Engineer: How does a small protein grip a surface where charged side chains, which favor water, sit beside greasy ones, which avoid it? That is the problem for this 88-residue minibinder against nitrate reductase from Pandoraea.

The target is: MHLYQRLPIFVFEIEACENLKYITMAIRFNLDRNGQHLSLADWQRLPYEARETLASCVPGDEDFAARLEEIARTHLGQEVARSVDPAPTAWQDANALPPGLLRQCELADLLPPDVGNWGTLTPFRRYVLAKLSRRDTLNHCFVPAMLEFGLAQTQAEL

The starting binder is: MPRRRGGSRGRRRRLAKALADGIMDIINDSYQEFGPDLERKAERIAREVRRAKTVEEFKRILKKYDLDKAEDVGELVRLFRELLRARR

Modelled complex:
């Protein structure tokens, strides 16, 4: 059974998450929700079973923070660090496209998505697009994510 | 591990590791690179950072690799400034 078939992992991130070597978007969402930080180095020090436990938490899992605290204490001998920078919040408005998303669409030669279609995305999917659209250069995963979420539309499709 | 001046070498090593881990985190968090490409990019950046002698040089390295607008940049700059002091 493929890892992405039993875990909340998008197709566009499968290569990055092979053998859970890297932190999934679902984990990033849960970290940001709780003001928690987990470095990639600390993630990779965890045994696979602990990484799978964290990766199996659905976005918004109410128990995530407590599970991470227990895992960090048990396997890293440390308390979970707090995030030092505020998480982006533009994705929380289901009625407005984040400016960064519009910039990435322009860079990718995609039409801006309909605000209604943006608003029908889950909060987690909106978070993902906002996360991928924070840079001034095109993010390599932006178009794949837009396609996976059903929002990609080019001018050739008019 | 050689010792000097009551652990000043240990402080330099801890700062250098923290800085490298922070850079790895930004590359990973931005989904800019994956797998071996992520590690290769982080290694290139680490080599340039080891040669940087000013905060301005460090910021230019971050901009070269499109890392200067990451949410953690302020912490990276703080760590680099401390590393410069520890090298003295």

Analyst: None of these binders has been made or tested, so structures and outcomes alike are computed.

Engineer: Binder loop residue Ser30 rests against target Arg135, and its backbone hydrogen-bonds to target Asn139. What does serine 30 to aspartate do to predicted affinity?

Analyst: It raises it greatly, and this design becomes the current lead. Asp30 forms salt bridges with target Arg134 and Arg135, which probably outweigh repulsion from target Asp85.

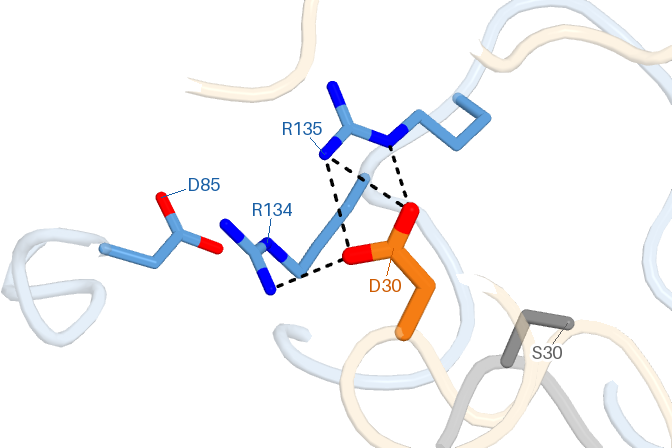
Serine 30 to aspartate, with the old side chain gray, the new one orange, and target Asp85, Arg134 and Arg135 blue. These views use one predicted model apiece and draw its polar contacts as dashes; some don't hold up in repeat predictions, and the text doesn't count them.

Engineer: Ile26, in the binder's first helix, has no lasting target contact. Is isoleucine 26 to serine likely to make the binder stickier?

Analyst: Yes, it is predicted to be far stickier, so the current lead now carries both changes. The binder shifts, and the backbones of its Ser26 and Ile27 hydrogen-bond to target Arg135. Shedding bulk may permit that seating.

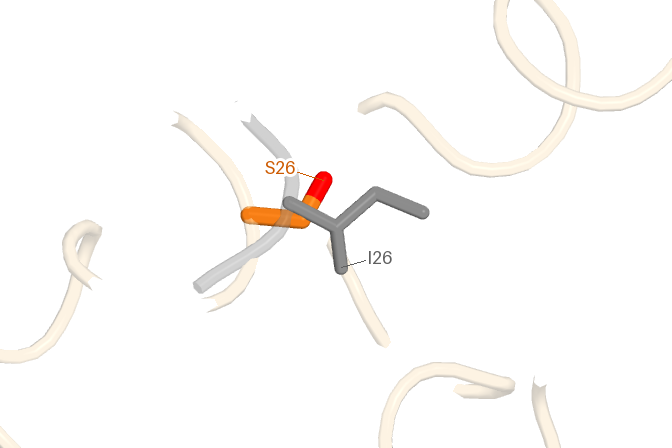
Isoleucine 26 to serine, with no target residue near enough to draw.

Engineer: In that helix, Met24 lies against target Leu40. Following methionine 24 to alanine, how does the design compare with the current lead?

Analyst: It is predicted to bind comparably, and methionine stays. Alanine loses the contact, which appears dispensable.

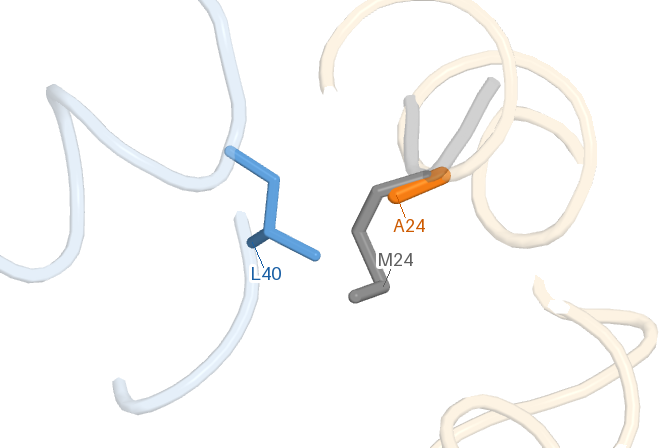
Methionine 24 to alanine, with target Leu40.

Engineer: Binder loop residue Lys69 forms a salt bridge with target Asp136, near the like charge of target Arg103. Is the lysine 69 to arginine design a stronger binder?

Analyst: No, modelled binding is about the same, so lysine stays. Arginine keeps both the attraction and the repulsion, which likely explains the tie.

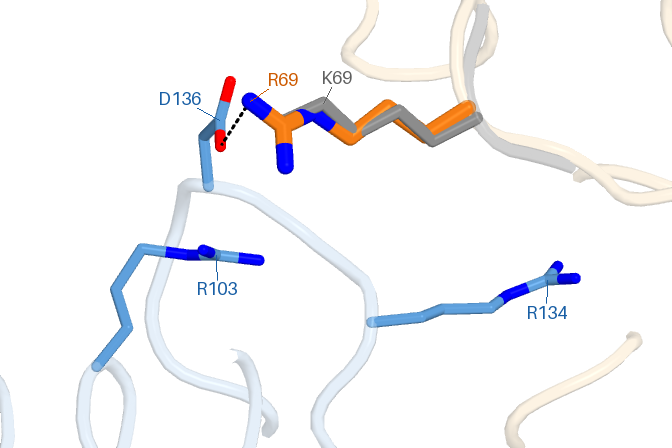
Lysine 69 to arginine, with target Arg103, Arg134 and Asp136.

Engineer: In the same loop, Leu67 only grazes target Arg135. What does leucine 67 to alanine do to affinity?

Analyst: It sharply lowers predicted affinity. Alanine has no lasting target contact, and binder Asp29 loses its salt bridge to target Arg28. A longer side chain may help seat the loop, though so faint a contact hardly explains the drop.

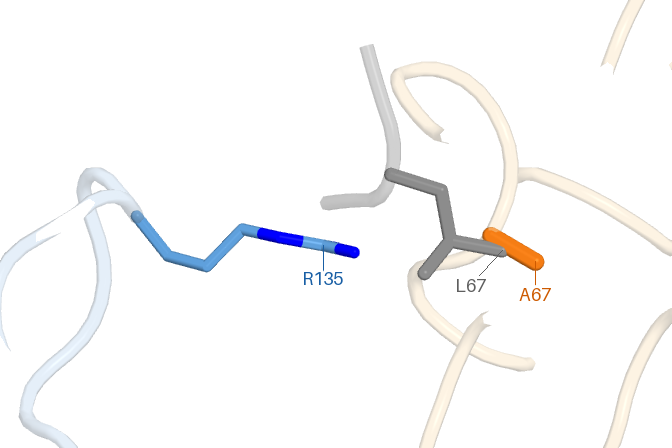
Leucine 67 to alanine, with target Arg135.

Engineer: Binder loop residue Tyr31 nestles among target Phe12, Ala16, Met25, Arg28 and Cys141, hydrogen-bonding to Glu13 and the backbones of Ile23 and Met25. Is tyrosine 31 to glutamine likely to make the binder stickier?

Analyst: No, it is expected to be far less sticky. The binder moves, leaving Gln31 only a backbone hydrogen bond to target Asn139. Glutamine presumably cannot replace a ring that fills a greasy pocket while delivering a hydroxyl to polar partners.

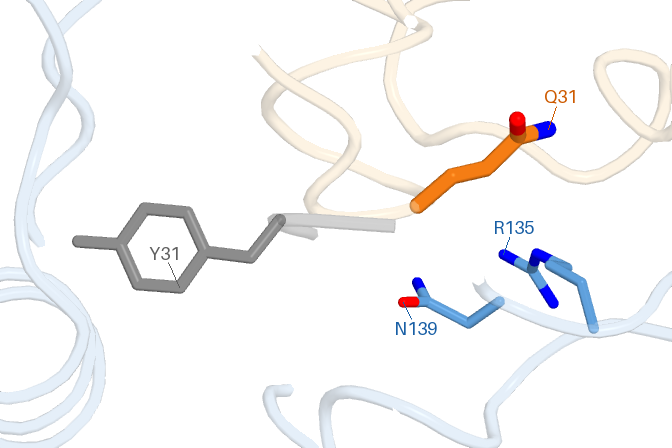
Tyrosine 31 to glutamine, with the old binder overlaid on the new pose beside target Arg135 and Asn139.

Engineer: Further along that loop, the Gly35 backbone hydrogen-bonds to target Tyr22. Following glycine 35 to isoleucine, how does binding compare?

Analyst: It is predicted to be far worse than the current lead's. Isoleucine leans on Tyr22 but loses the hydrogen bond. The loop may need a shape that branched residues adopt poorly.

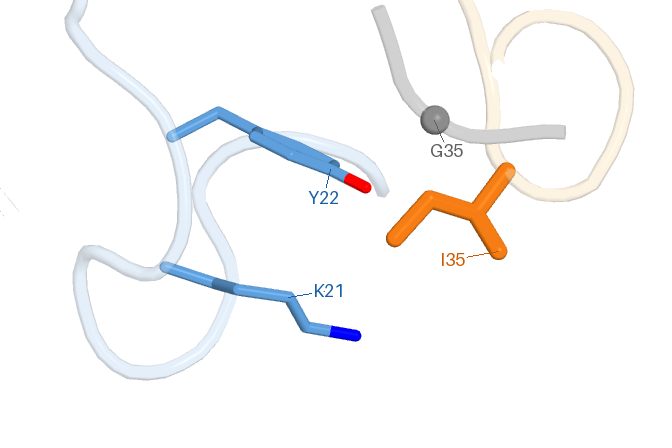
Glycine 35 to isoleucine, with the old binder overlaid on the new pose beside target Lys21 and Tyr22.

Engineer: The first helix's Asp25 touches target Ser39 and hydrogen-bonds to target His37 and the Leu40 backbone. Is the aspartate 25 to histidine design a stronger binder?

Analyst: No, it is modelled as much weaker. Histidine rests on target Leu40 and Ala41 without those bonds, and the binder shifts. The compact carboxylate probably anchors this helix.

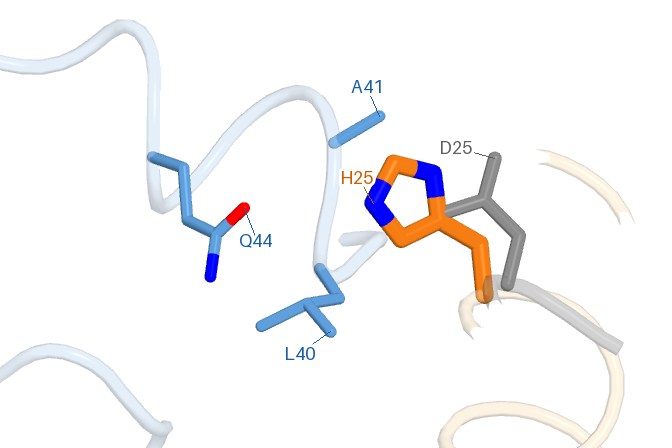
Aspartate 25 to histidine, with the old binder overlaid on the new pose beside target Leu40, Ala41 and Gln44.

Engineer: Back at binder Gly35, with its backbone bond to target Tyr22, what does glycine 35 to valine do to affinity?

Analyst: It lowers computed affinity, though less than isoleucine does. Valine touches Tyr22 and keeps the bond, so bond loss cannot explain both results. Crowding or loop strain could.

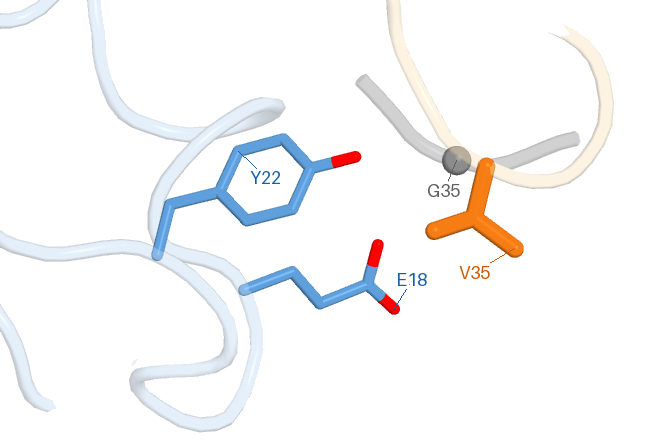
Glycine 35 to valine, with target Glu18 and Tyr22.

Engineer: Binder loop residue Gln32 touches target Arg135 and hydrogen-bonds to target Asn139 and the backbones of Leu138 and His140. Is glutamine 32 to histidine likely to make the binder stickier?

Analyst: No, the prediction is much less sticky. The binder repositions, and histidine merely brushes Asn139 and His140. Its rigid ring probably cannot reproduce the flexible amide's bonding geometry.

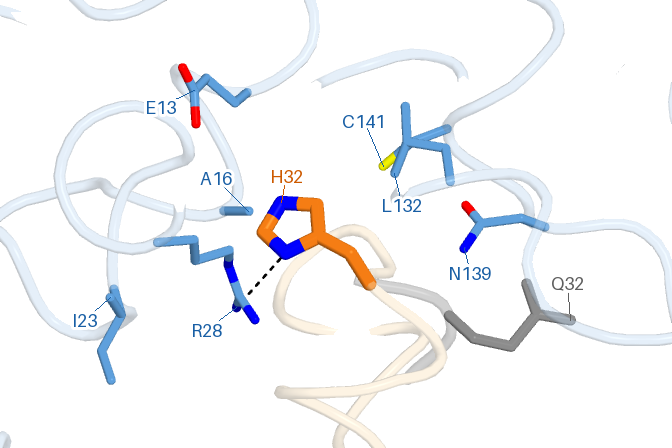
Glutamine 32 to histidine, with target residues including Leu132, Asn139 and Cys141.

Engineer: Asp29, in the binder's first helix, forms salt bridges with target Arg28, Lys131 and Arg134. Following aspartate 29 to asparagine, how does binding compare?

Analyst: It is predicted to be comparable, so aspartate stays. Asparagine hydrogen-bonds to Arg28, while binder Asp30 picks up bridges to Arg28 and Lys131, perhaps compensating.

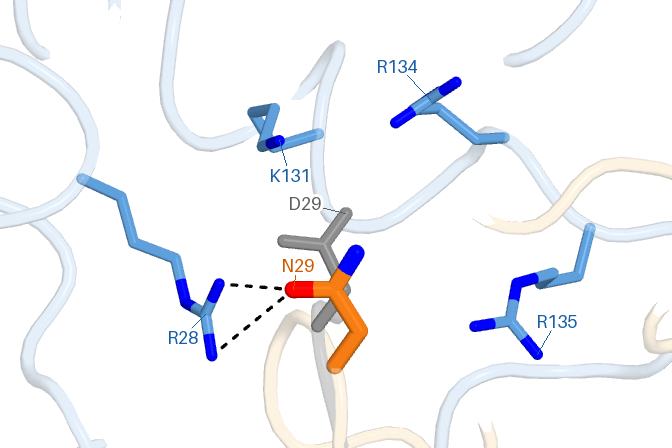
Aspartate 29 to asparagine, with target Arg28, Lys131, Arg134 and Arg135.

Engineer: In that helix, Ile27 bonds to target Arg135 through its backbone. Is the isoleucine 27 to tryptophan design a stronger binder?

Analyst: No, it is predicted to be weaker. Tryptophan only skims Arg135, and binder Asp30 loses its hydrogen bond to target Asn139. The large ring may disturb the adjoining loop.

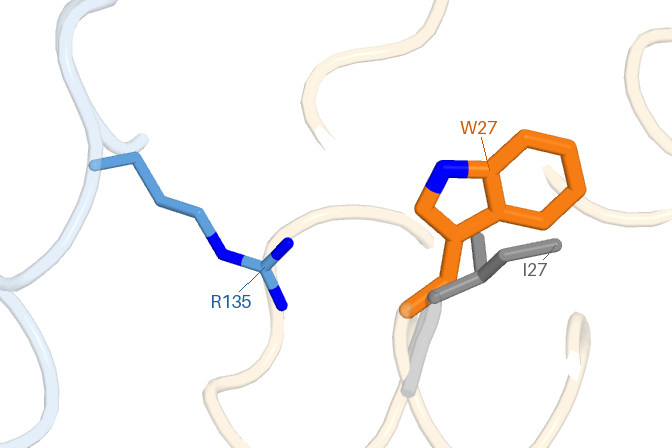
Isoleucine 27 to tryptophan, with target Arg135.

Engineer: Next door, binder Asn28 hydrogen-bonds to target Arg28 and touches target Leu40. What does asparagine 28 to histidine do to affinity?

Analyst: Predicted affinity falls steeply. Histidine keeps Leu40, reaches target Tyr22 and bonds to the target's Ile23 backbone, but gives up Arg28. Binder Asp30 and Gln32 also lose hydrogen bonds, suggesting that the ring fits at its neighbors' expense.

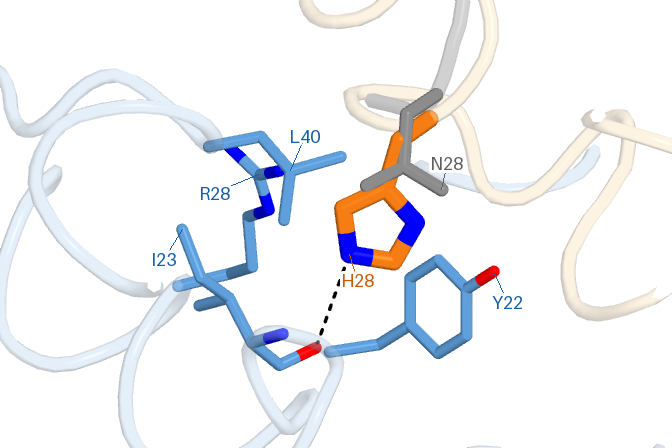
Asparagine 28 to histidine, with target Tyr22, Ile23, Arg28 and Leu40.

Engineer: Binder Leu67 still just brushes target Arg135. Is leucine 67 to glutamine likely to make the binder stickier?

Analyst: Yes, it is expected to be stickier, and the change joins the current lead. Glutamine hydrogen-bonds to Arg135, and binder Asp66 settles against target Thr137. It plausibly supplies the reach that alanine lacks, plus a polar tip suited to arginine.

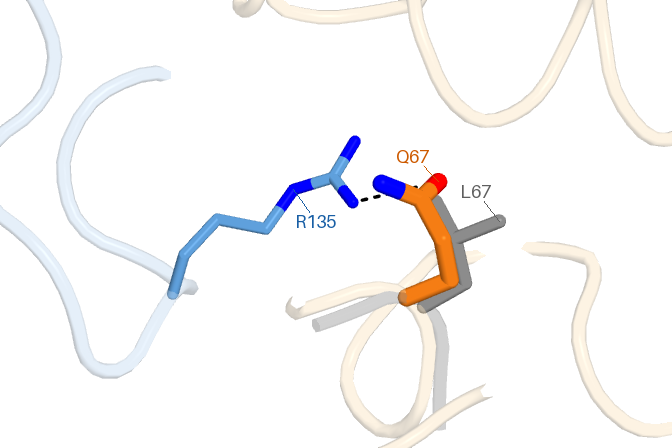
Leucine 67 to glutamine, with target Arg135.

Engineer: In this lead, binder Ile27 only grazes target Arg135. Following isoleucine 27 to glutamine, how does binding compare?

Analyst: It is computed to be far worse. Glutamine grazes Arg135 too, so direct contact doesn't explain it. Binder Asp25, Asp29 and Asp30 lose polar contacts, so isoleucine may support the binder's local shape.

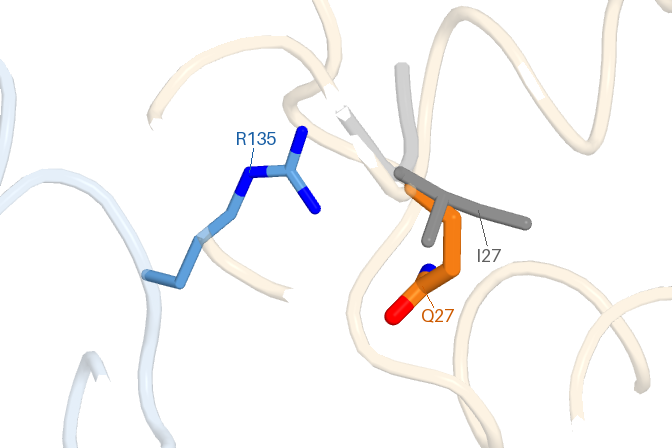
Isoleucine 27 to glutamine, with target Arg135.

Engineer: Which design ranks highest overall?

Analyst: The one combining serine 30 to aspartate, isoleucine 26 to serine and leucine 67 to glutamine. It is predicted to bind far better than the start, with a confidently modelled interface.

Its sequence is: MPRRRGGSRGRRRRLAKALADGIMDSINDDYQEFGPDLERKAERIAREVRRAKTVEEFKRILKKYDQDKAEDVGELVRLFRELLRARR

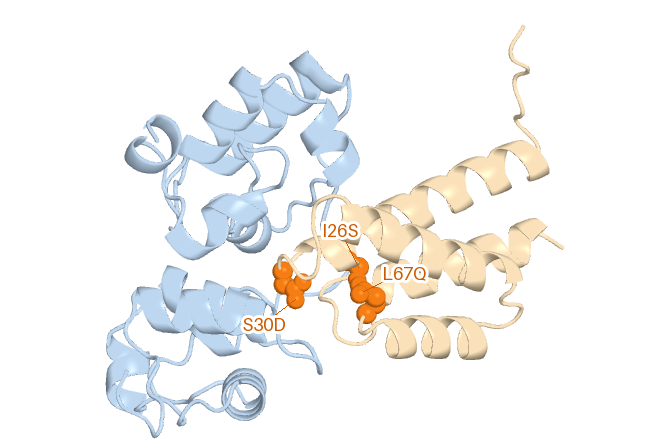
The final complex, with the target pale blue, the binder pale orange, and side chains that differ from the start as orange spheres.

Engineer: What does this target want from a binder?

Analyst: The predictions favor polar partners around target Arg135: a carboxylate at binder position 30, a long amide at 67, and a small serine at 26, whose backbone makes the contact. They also favor keeping the binder's aromatic Tyr31 in its pocket, the hydrogen-bonding side chains of Asp25, Asn28 and Gln32, and isoleucine at 27. Positions 24, 29 and 69 tolerate the changes tried, without gain.

They argue against branched side chains at binder position 35, alanine at 67, glutamine at 31, tryptophan or glutamine at 27, and histidine at 25, 28 or 32, even where the replacement makes new contacts.